User: The target is a polyketide cyclase/dehydrase/lipid transport protein from Actinomycetes.

Target sequence: MDWILDRLLPTYDFRTRYTRRIAAPPDAVWDALHAVTAAEIPITRLLMGIRTAGRSRMSGRLADLVSMPELGRDEGREAVKGQVAKYWRFRATPGPVETNDPAAFTAFAEPGWAKGAMSFQLTPIADGTLLAAETRVQATDPAGRRAFAPYWFLIQAGGAGLIRLELLRAVARRAEAA

Starting minibinder sequence: KKEEMKKLLKIHAKMMFKIQKKLEKYIRDDDDDDDDDDFEQLLKAYIYFFPVFESLYFELLQQQ

Backbone model:
Amino acid sequence: MDWILDRLLPTYDFRTRYTRRIAAPPDAVWDALHAVTAAEIPITRLLMGIRTAGRSRMSGRLADLVSMPELGRDEGREAVKGQVAKYWRFRATPGPVETNDPAAFTAFAEPGWAKGAMSFQLTPIADGTLLAAETRVQATDPAGRRAFAPYWFLIQAGGAGLIRLELLRAVARRAEAA
Amino acid sequence: KKEEMKKLLKIHAKMMFKIQKKLEKYIRDDDDDDDDDDFEQLLKAYIYFFPVFESLYFELLQQQ
């Protein structure tokens, strides 16, 4: 067991994992993951435009649009972003800036917060690569868990799976065409 | 009023989630989406209800 995500959040209160088998080697999938553009995920663009009332116009490389801190990177194998925050607030309240460091993120235990991380995991398989998009959230105490839970269900019913699967399909299409 | 808004949110969330799972299946199967009327109709329904669902949630969130 050697995913960076497992070291950052070995325990969690909420989790999703979406996968796709891609007929391309891990290096091609890794390159595609970092090259995929907003134009390649039109459903996600539409939903984000609606969610932000037109404030977000996603364009260019998607990797440049994600604002969460990078918490770990294992070239060709795993990329992890994450943040300590009170996600359930109308304007999510970011945690202390020092928790953008992986060790500080892992050790952070101040009550009333949530620690979230999202990981893209590449596993070689017989005919290509299994790409997984995994999200884990651990609240720092029961009050944080109670506050986060309604927010979690909102994002699940508000397209989180659809967004993830569209991204995985876009990465697959790009990697397989390369 | 608050209890009725919570009921409406739950109903919309269940409906949105059901439509979303059907859309996810089309994307997961990697079919040509522009050939399938069912996909387009599901997507239109999802997009129609998405802002209603979001509005209900944010209204209730401000009351916490």

All structures and binding effects here are computed, not measured.

The first design has K10F, where the binder's K10 makes no lasting contact with the target. Is predicted binding weaker or stronger?

Expert: Stronger, by prediction. F10, in the first helix, rests against target F153, while binder L9 and A13 gain contacts with target L154 and F153, respectively. An aromatic ring probably suits this hydrophobic patch better than a charged lysine. This design becomes the template for further substitutions.

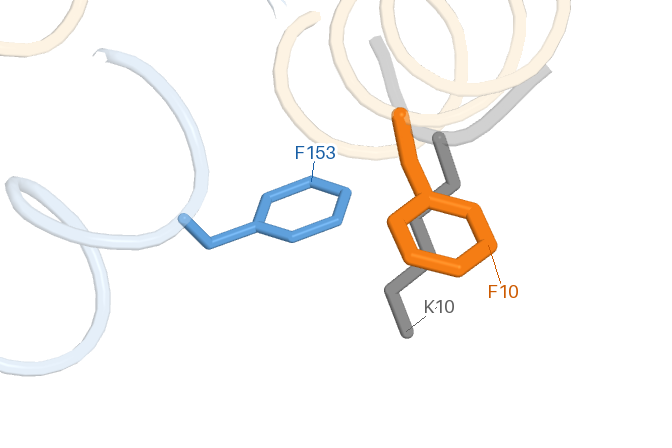
K10F beside target F153, with the old side chain in gray, the new one in orange and the target in blue. Each close-up shows one of several predicted models, with close polar atoms joined by dashes; some don't hold up in repeat predictions, and the text doesn't count them.

User: Binder Y57, in the third helix, touches target Y151 and L154, and the terminal Q64 grazes target W88 and R89. Do Y57W and Q64E weaken predicted binding?

Expert: No, they are predicted to strengthen it. W57 keeps the tyrosine's partners and also reaches target I155, while E64 has no stable contact. The larger ring plausibly covers more hydrophobic surface, though this pair alone cannot assign the credit. Both substitutions join the template.

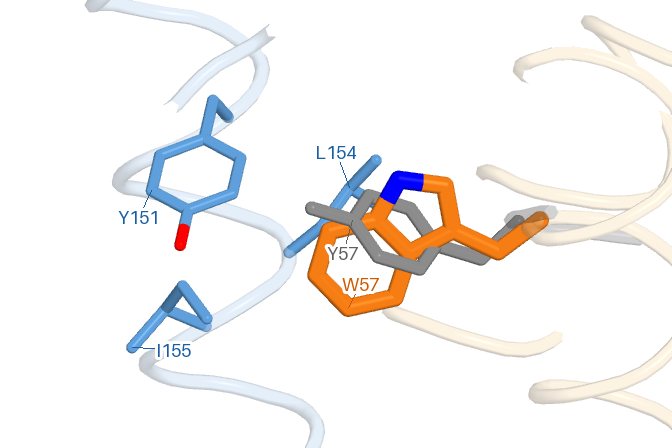
Y57W with target Y151, L154 and I155.

User: In the same helix, F53 lies against target L154 and G158, and E54 forms a salt bridge with target R51. What affinity change is expected for F53W with E54A?

Expert: A large predicted decrease. A54 loses the salt bridge. W53 adds target A157, but binder F10 loses target L154 and binder W57 loses target I155. The missing charge pair, crowding by the bigger ring, or both could be responsible. The template stays.

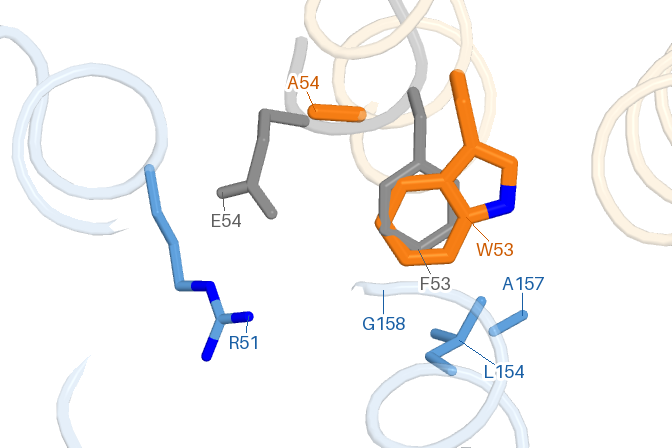
F53W and E54A with target R51, L154, A157 and G158.

User: L23, in the binder's first helix, touches target L162. Weaker or stronger: the binder with L23Y?

Expert: Much weaker in the prediction, so it is dropped. No reliable bound structure emerges, leaving no new contacts to read. Tyrosine may be too long or too polar for the spot where leucine meets leucine.

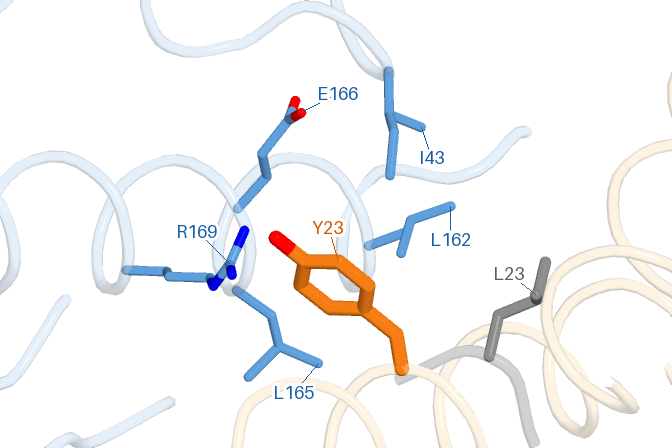
L23Y with target I43, L162, L165, E166 and R169.

User: One turn along, binder I27 sits against target L162, L165 and R169. Does I27E make this a weaker binder?

Expert: Yes, it is predicted to be far weaker, with an uncertain placement on the target. Although glutamate could in principle pair with R169, putting a charge against the leucines probably costs more. The template keeps I27.

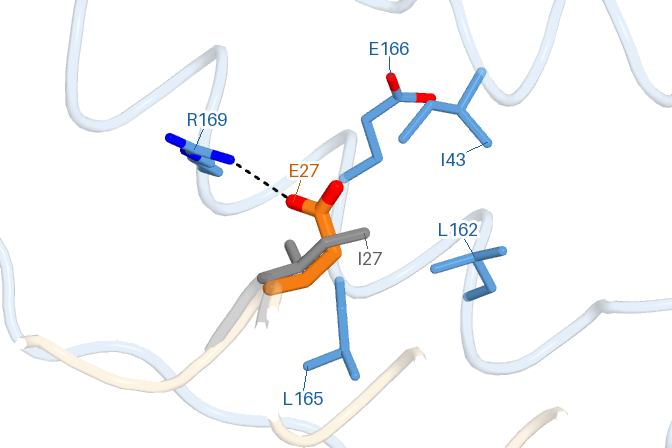
I27E with target I43, L162, L165, E166 and R169.

User: Binder E24, also in the first helix, touches target G161, L162 and L165 and hydrogen bonds to the L162 backbone. What is the expected affinity change for E24D?

Expert: A large decrease is expected, and the complex cannot be modelled with confidence. Aspartate keeps the charge but is one carbon shorter, which suggests that reaching the target backbone matters. E24 stays.

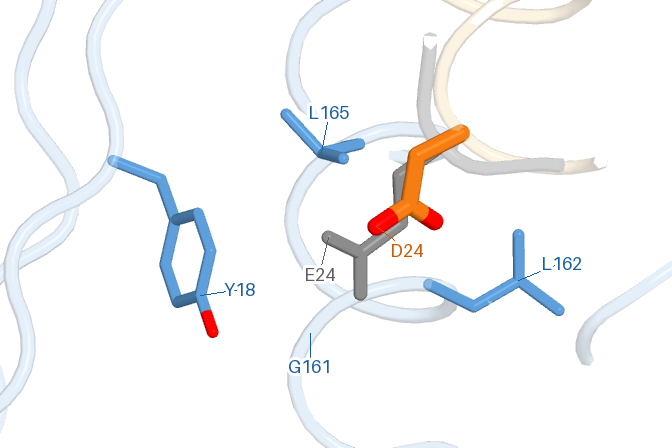
E24D with target Y18, G161, L162 and L165.

User: Next are I27T and R28E. Binder I27 meets target L162, L165 and R169, while R28 only brushes target R20 and L165. Weaker or stronger?

Expert: Far weaker, as computed, with no dependable binding geometry, so neither is kept. Threonine is smaller and more polar than isoleucine, so the result fits a need for hydrophobic bulk at 27, but the charge reversal at 28 may contribute.

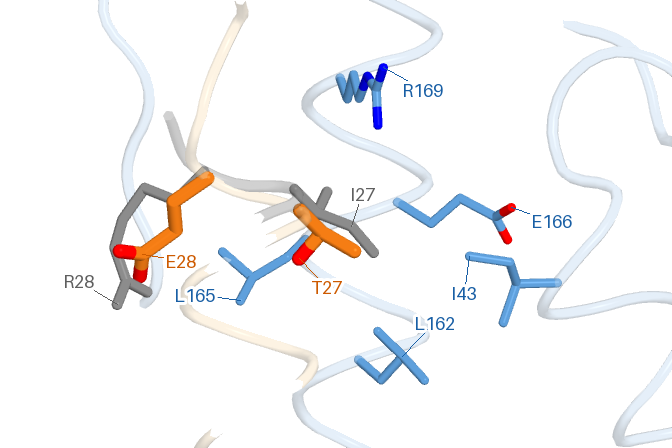
I27T and R28E with target I43, L162, L165, E166 and R169.

User: In the binder's third helix, L43 skims target I43 and L61 touches target F90. Do L43K and L61A weaken binding?

Expert: No, predicted binding is about the same. K43 lies against target I43, A61 still meets F90, and binder D32 gains a salt bridge with target R169. Neither leucine seems essential, but without a gain the template is unchanged.

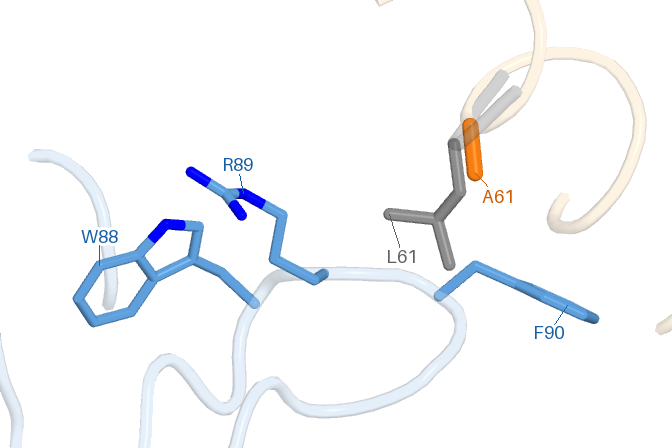
L61A with target W88, R89 and F90.

User: Binder F10 now touches target F153 and L154, and W57 touches target Y151, L154 and I155. What affinity change is expected from restoring the starting residues with F10K and W57Y?

Expert: A large computed decrease. K10 has no steady partner, and Y57 holds only target L154. Both substitutions reduce coverage of the same hydrophobic target helix, which likely explains the loss, though their shares cannot be separated. The template stands.

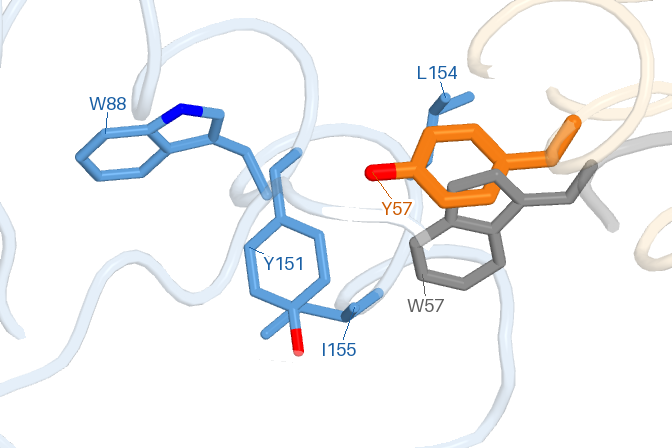
W57Y with target W88, Y151, L154 and I155.

User: Take W57Y alone, changing just the ring that meets target Y151, L154 and I155. Weaker or stronger?

Expert: Much weaker, by prediction. Y57 touches target P150, Y151 and L154 and hydrogen bonds to the Y151 backbone, but misses I155. Binder F10 also loses target L154, and L61 loses target F90. This isolates the value of tryptophan, whose broad surface apparently outweighs a new hydrogen bond. W57 stays.

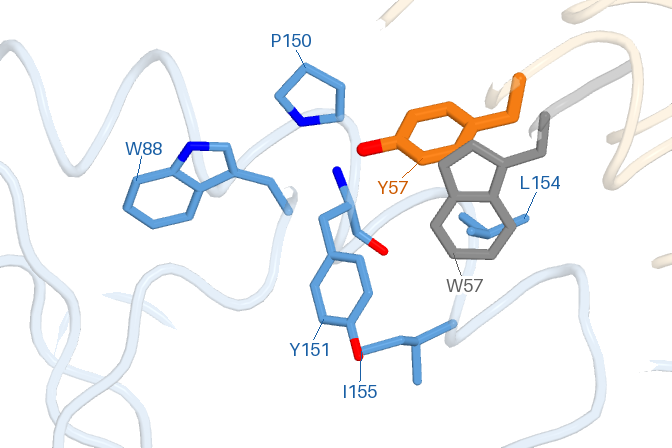
W57Y with target W88, P150, Y151, L154 and I155.

User: In the third helix, binder I47 contacts target L46 and I50, and Q62 contacts target F90. Do I47H and Q62K make a weaker binder?

Expert: Yes, a far weaker one in the prediction, with no trustworthy bound arrangement. A polar histidine is plausibly a poor match for those aliphatic side chains, though Q62K cannot be cleared. Neither is carried forward.

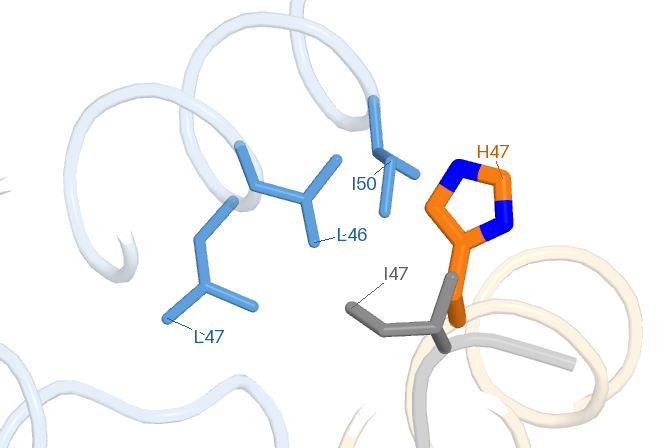
I47H with target L46, L47 and I50.

User: Binder F10 covers target F153 and L154, while E24 lies by target G161, L162 and L165 and bonds to the L162 backbone. What is the expected affinity change for F10N with E24L?

Expert: A large predicted drop, and the binder's position becomes uncertain. Asparagine lacks the aromatic surface, and a leucine side chain cannot hydrogen bond, so either substitution could be costly. The template keeps F10 and E24.

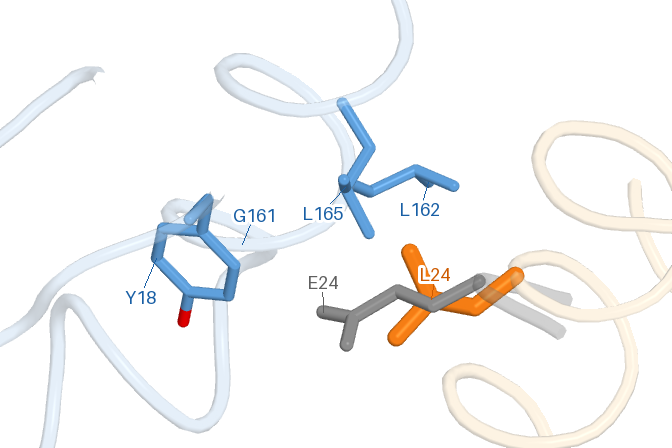
E24L with target Y18, G161, L162 and L165.

User: F50, midway along the binder's third helix, touches target L47, I50, R51 and G158, and L61 touches target F90. Weaker or stronger with F50H and L61A?

Expert: Much weaker, as modelled, so the template stays. H50 keeps target L47 and G158 and hydrogen bonds to the G158 backbone, but gives up I50 and R51. A61 loses F90, and binder L9 and F10 lose target L154. Since L61A is tolerated alongside L43K, the smaller, more polar ring at 50 is the likelier cause.

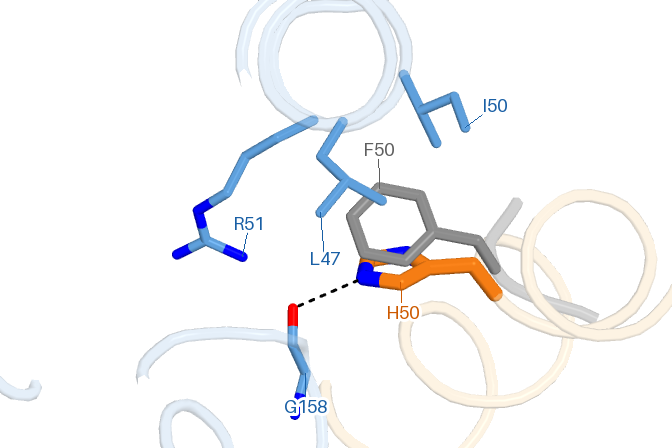
F50H with target L47, I50, R51 and G158.

User: Another design changes that same F50 along with binder F58, which rests on target F90. Do F50I and F58V weaken binding?

Expert: Yes, predicted binding is weaker. The new isoleucine reaches only target I50, losing L47, R51 and G158, while V58 still touches F90. A branched side chain probably cannot span the site as a flat ring does, though the smaller residue at 58 may also matter. Neither is kept.

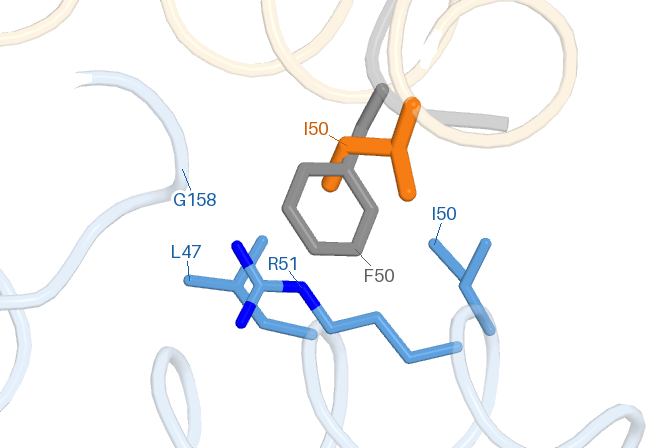
F50I with target L47, I50, R51 and G158.

User: With binder F10 on target F153 and L154, and Q62 on target F90, what affinity change is expected for F10Y plus Q62W?

Expert: A large decrease is predicted. Y10 retains only F153, and W62 touches F90 while binder L61 loses it. The hydroxyl may suit the hydrophobic patch poorly, or the tryptophan may displace its neighbor, but these modest shifts do not explain so large a loss. The template is unchanged.

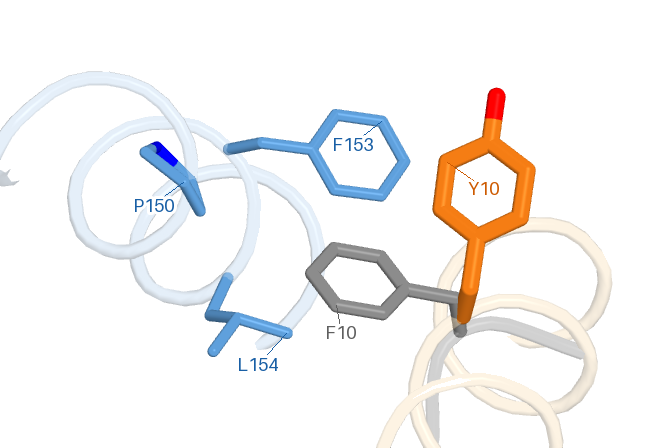
F10Y with target P150, F153 and L154.

User: D30, in a binder loop, touches target R169 and forms salt bridges with target R20 and R173. Y46, in the third helix, touches target L47 and hydrogen bonds to the backbone of target A157 and G159. Weaker or stronger with D30Y and Y46S?

Expert: Far weaker by computation, with no convincing docked structure. Tyrosine removes the charge at 30, and serine is probably too short to make the bonds at 46. Either could account for the result, and both are discarded.

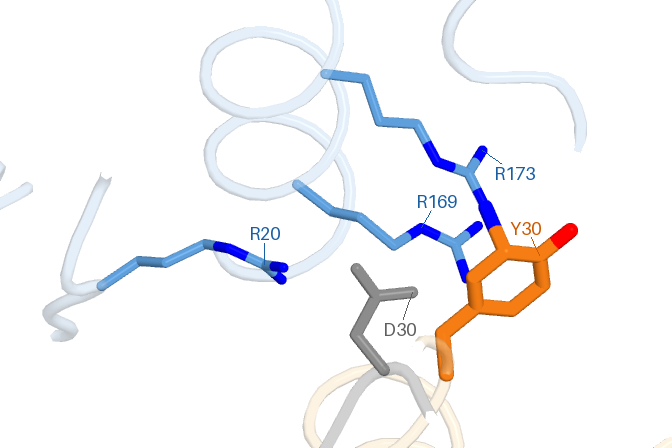
D30Y with target R20, R169 and R173.

User: Binder Q20, in the first helix, touches target G159 and L162 and hydrogen bonds to the backbone of target Q156 and G159. D34, in the second helix, has no regular contact. Do Q20S and D34E make a weaker binder?

Expert: No, a stronger one is predicted, and both enter the template. S20 only grazes Q156, but E34 forms a salt bridge with target R169. Binder K21 gains a hydrogen bond to target Y18, and binder F17 and F53 pick up target F153 and A157, respectively. Glutamate's extra reach may help, or the small serine may let the helices settle differently; neither is tested alone.

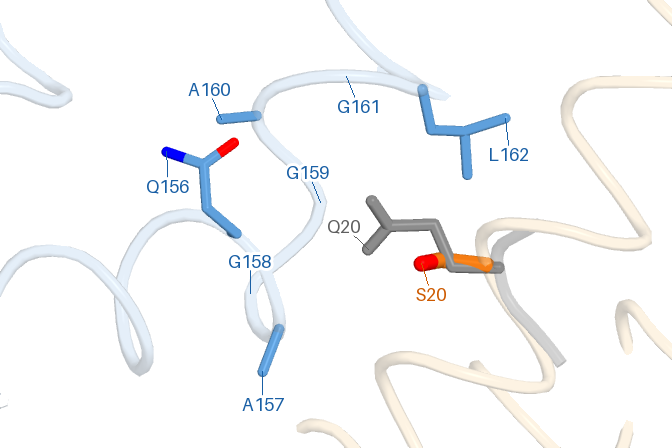
Q20S with target Q156 through L162.

User: Binder F50 still meets target L47, I50, R51 and G158, and L61 meets target F90. What is the expected affinity change for F50Y with L61A?

Expert: None to speak of in the prediction, so the template stays. Y50 keeps all those contacts and adds a hydrogen bond to the G158 backbone, while A61 still touches F90. The new bond may only repay the cost of taking the hydroxyl out of water.

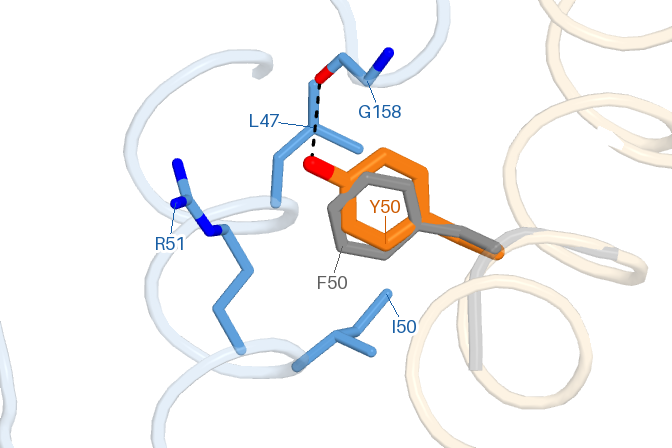
F50Y with target L47, I50, R51 and G158.

User: Which design is best overall?

Expert: The one carrying K10F, Q20S, D34E, Y57W and Q64E. It is predicted to bind far better than the starting design, with a confidently modelled interface.

Its sequence: KKEEMKKLLFIHAKMMFKISKKLEKYIRDDDDDEDDDDFEQLLKAYIYFFPVFESLWFELLQQE

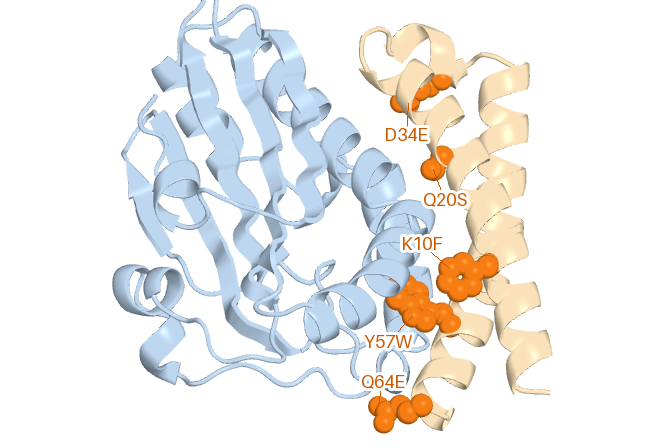
The whole final complex, with the target in pale blue, the binder in pale orange and the side chains that differ from the start as orange spheres.

User: What does this target want from a binder?

Expert: The predictions favor broad hydrophobic rings against the target helix spanning Y151 to I155: phenylalanine at binder position 10 and tryptophan at 57, each supported by a single substitution. Target L46, L47 and I50 appear to prefer an aliphatic residue at binder position 47 and phenylalanine or tyrosine at 50. Around target L162 and L165, the predictions favor binder L23 and I27, with a glutamate at 24 long enough to reach the backbone.

The favored design also pairs binder E54 with target R51 and binder E34 with target R169, bonds Y46 to the target backbone, and has a small serine at 20, though the evidence for these comes from paired substitutions. Binder positions 43 and 61 look more tolerant.

The predictions argue against a negative charge at 27, tyrosine at 23 or 57, and a shorter acid at 24, and less directly against histidine at 47 or smaller side chains at 50. They also disfavor giving up hydrophobic contact at 50 or 57 for an extra hydrogen bond.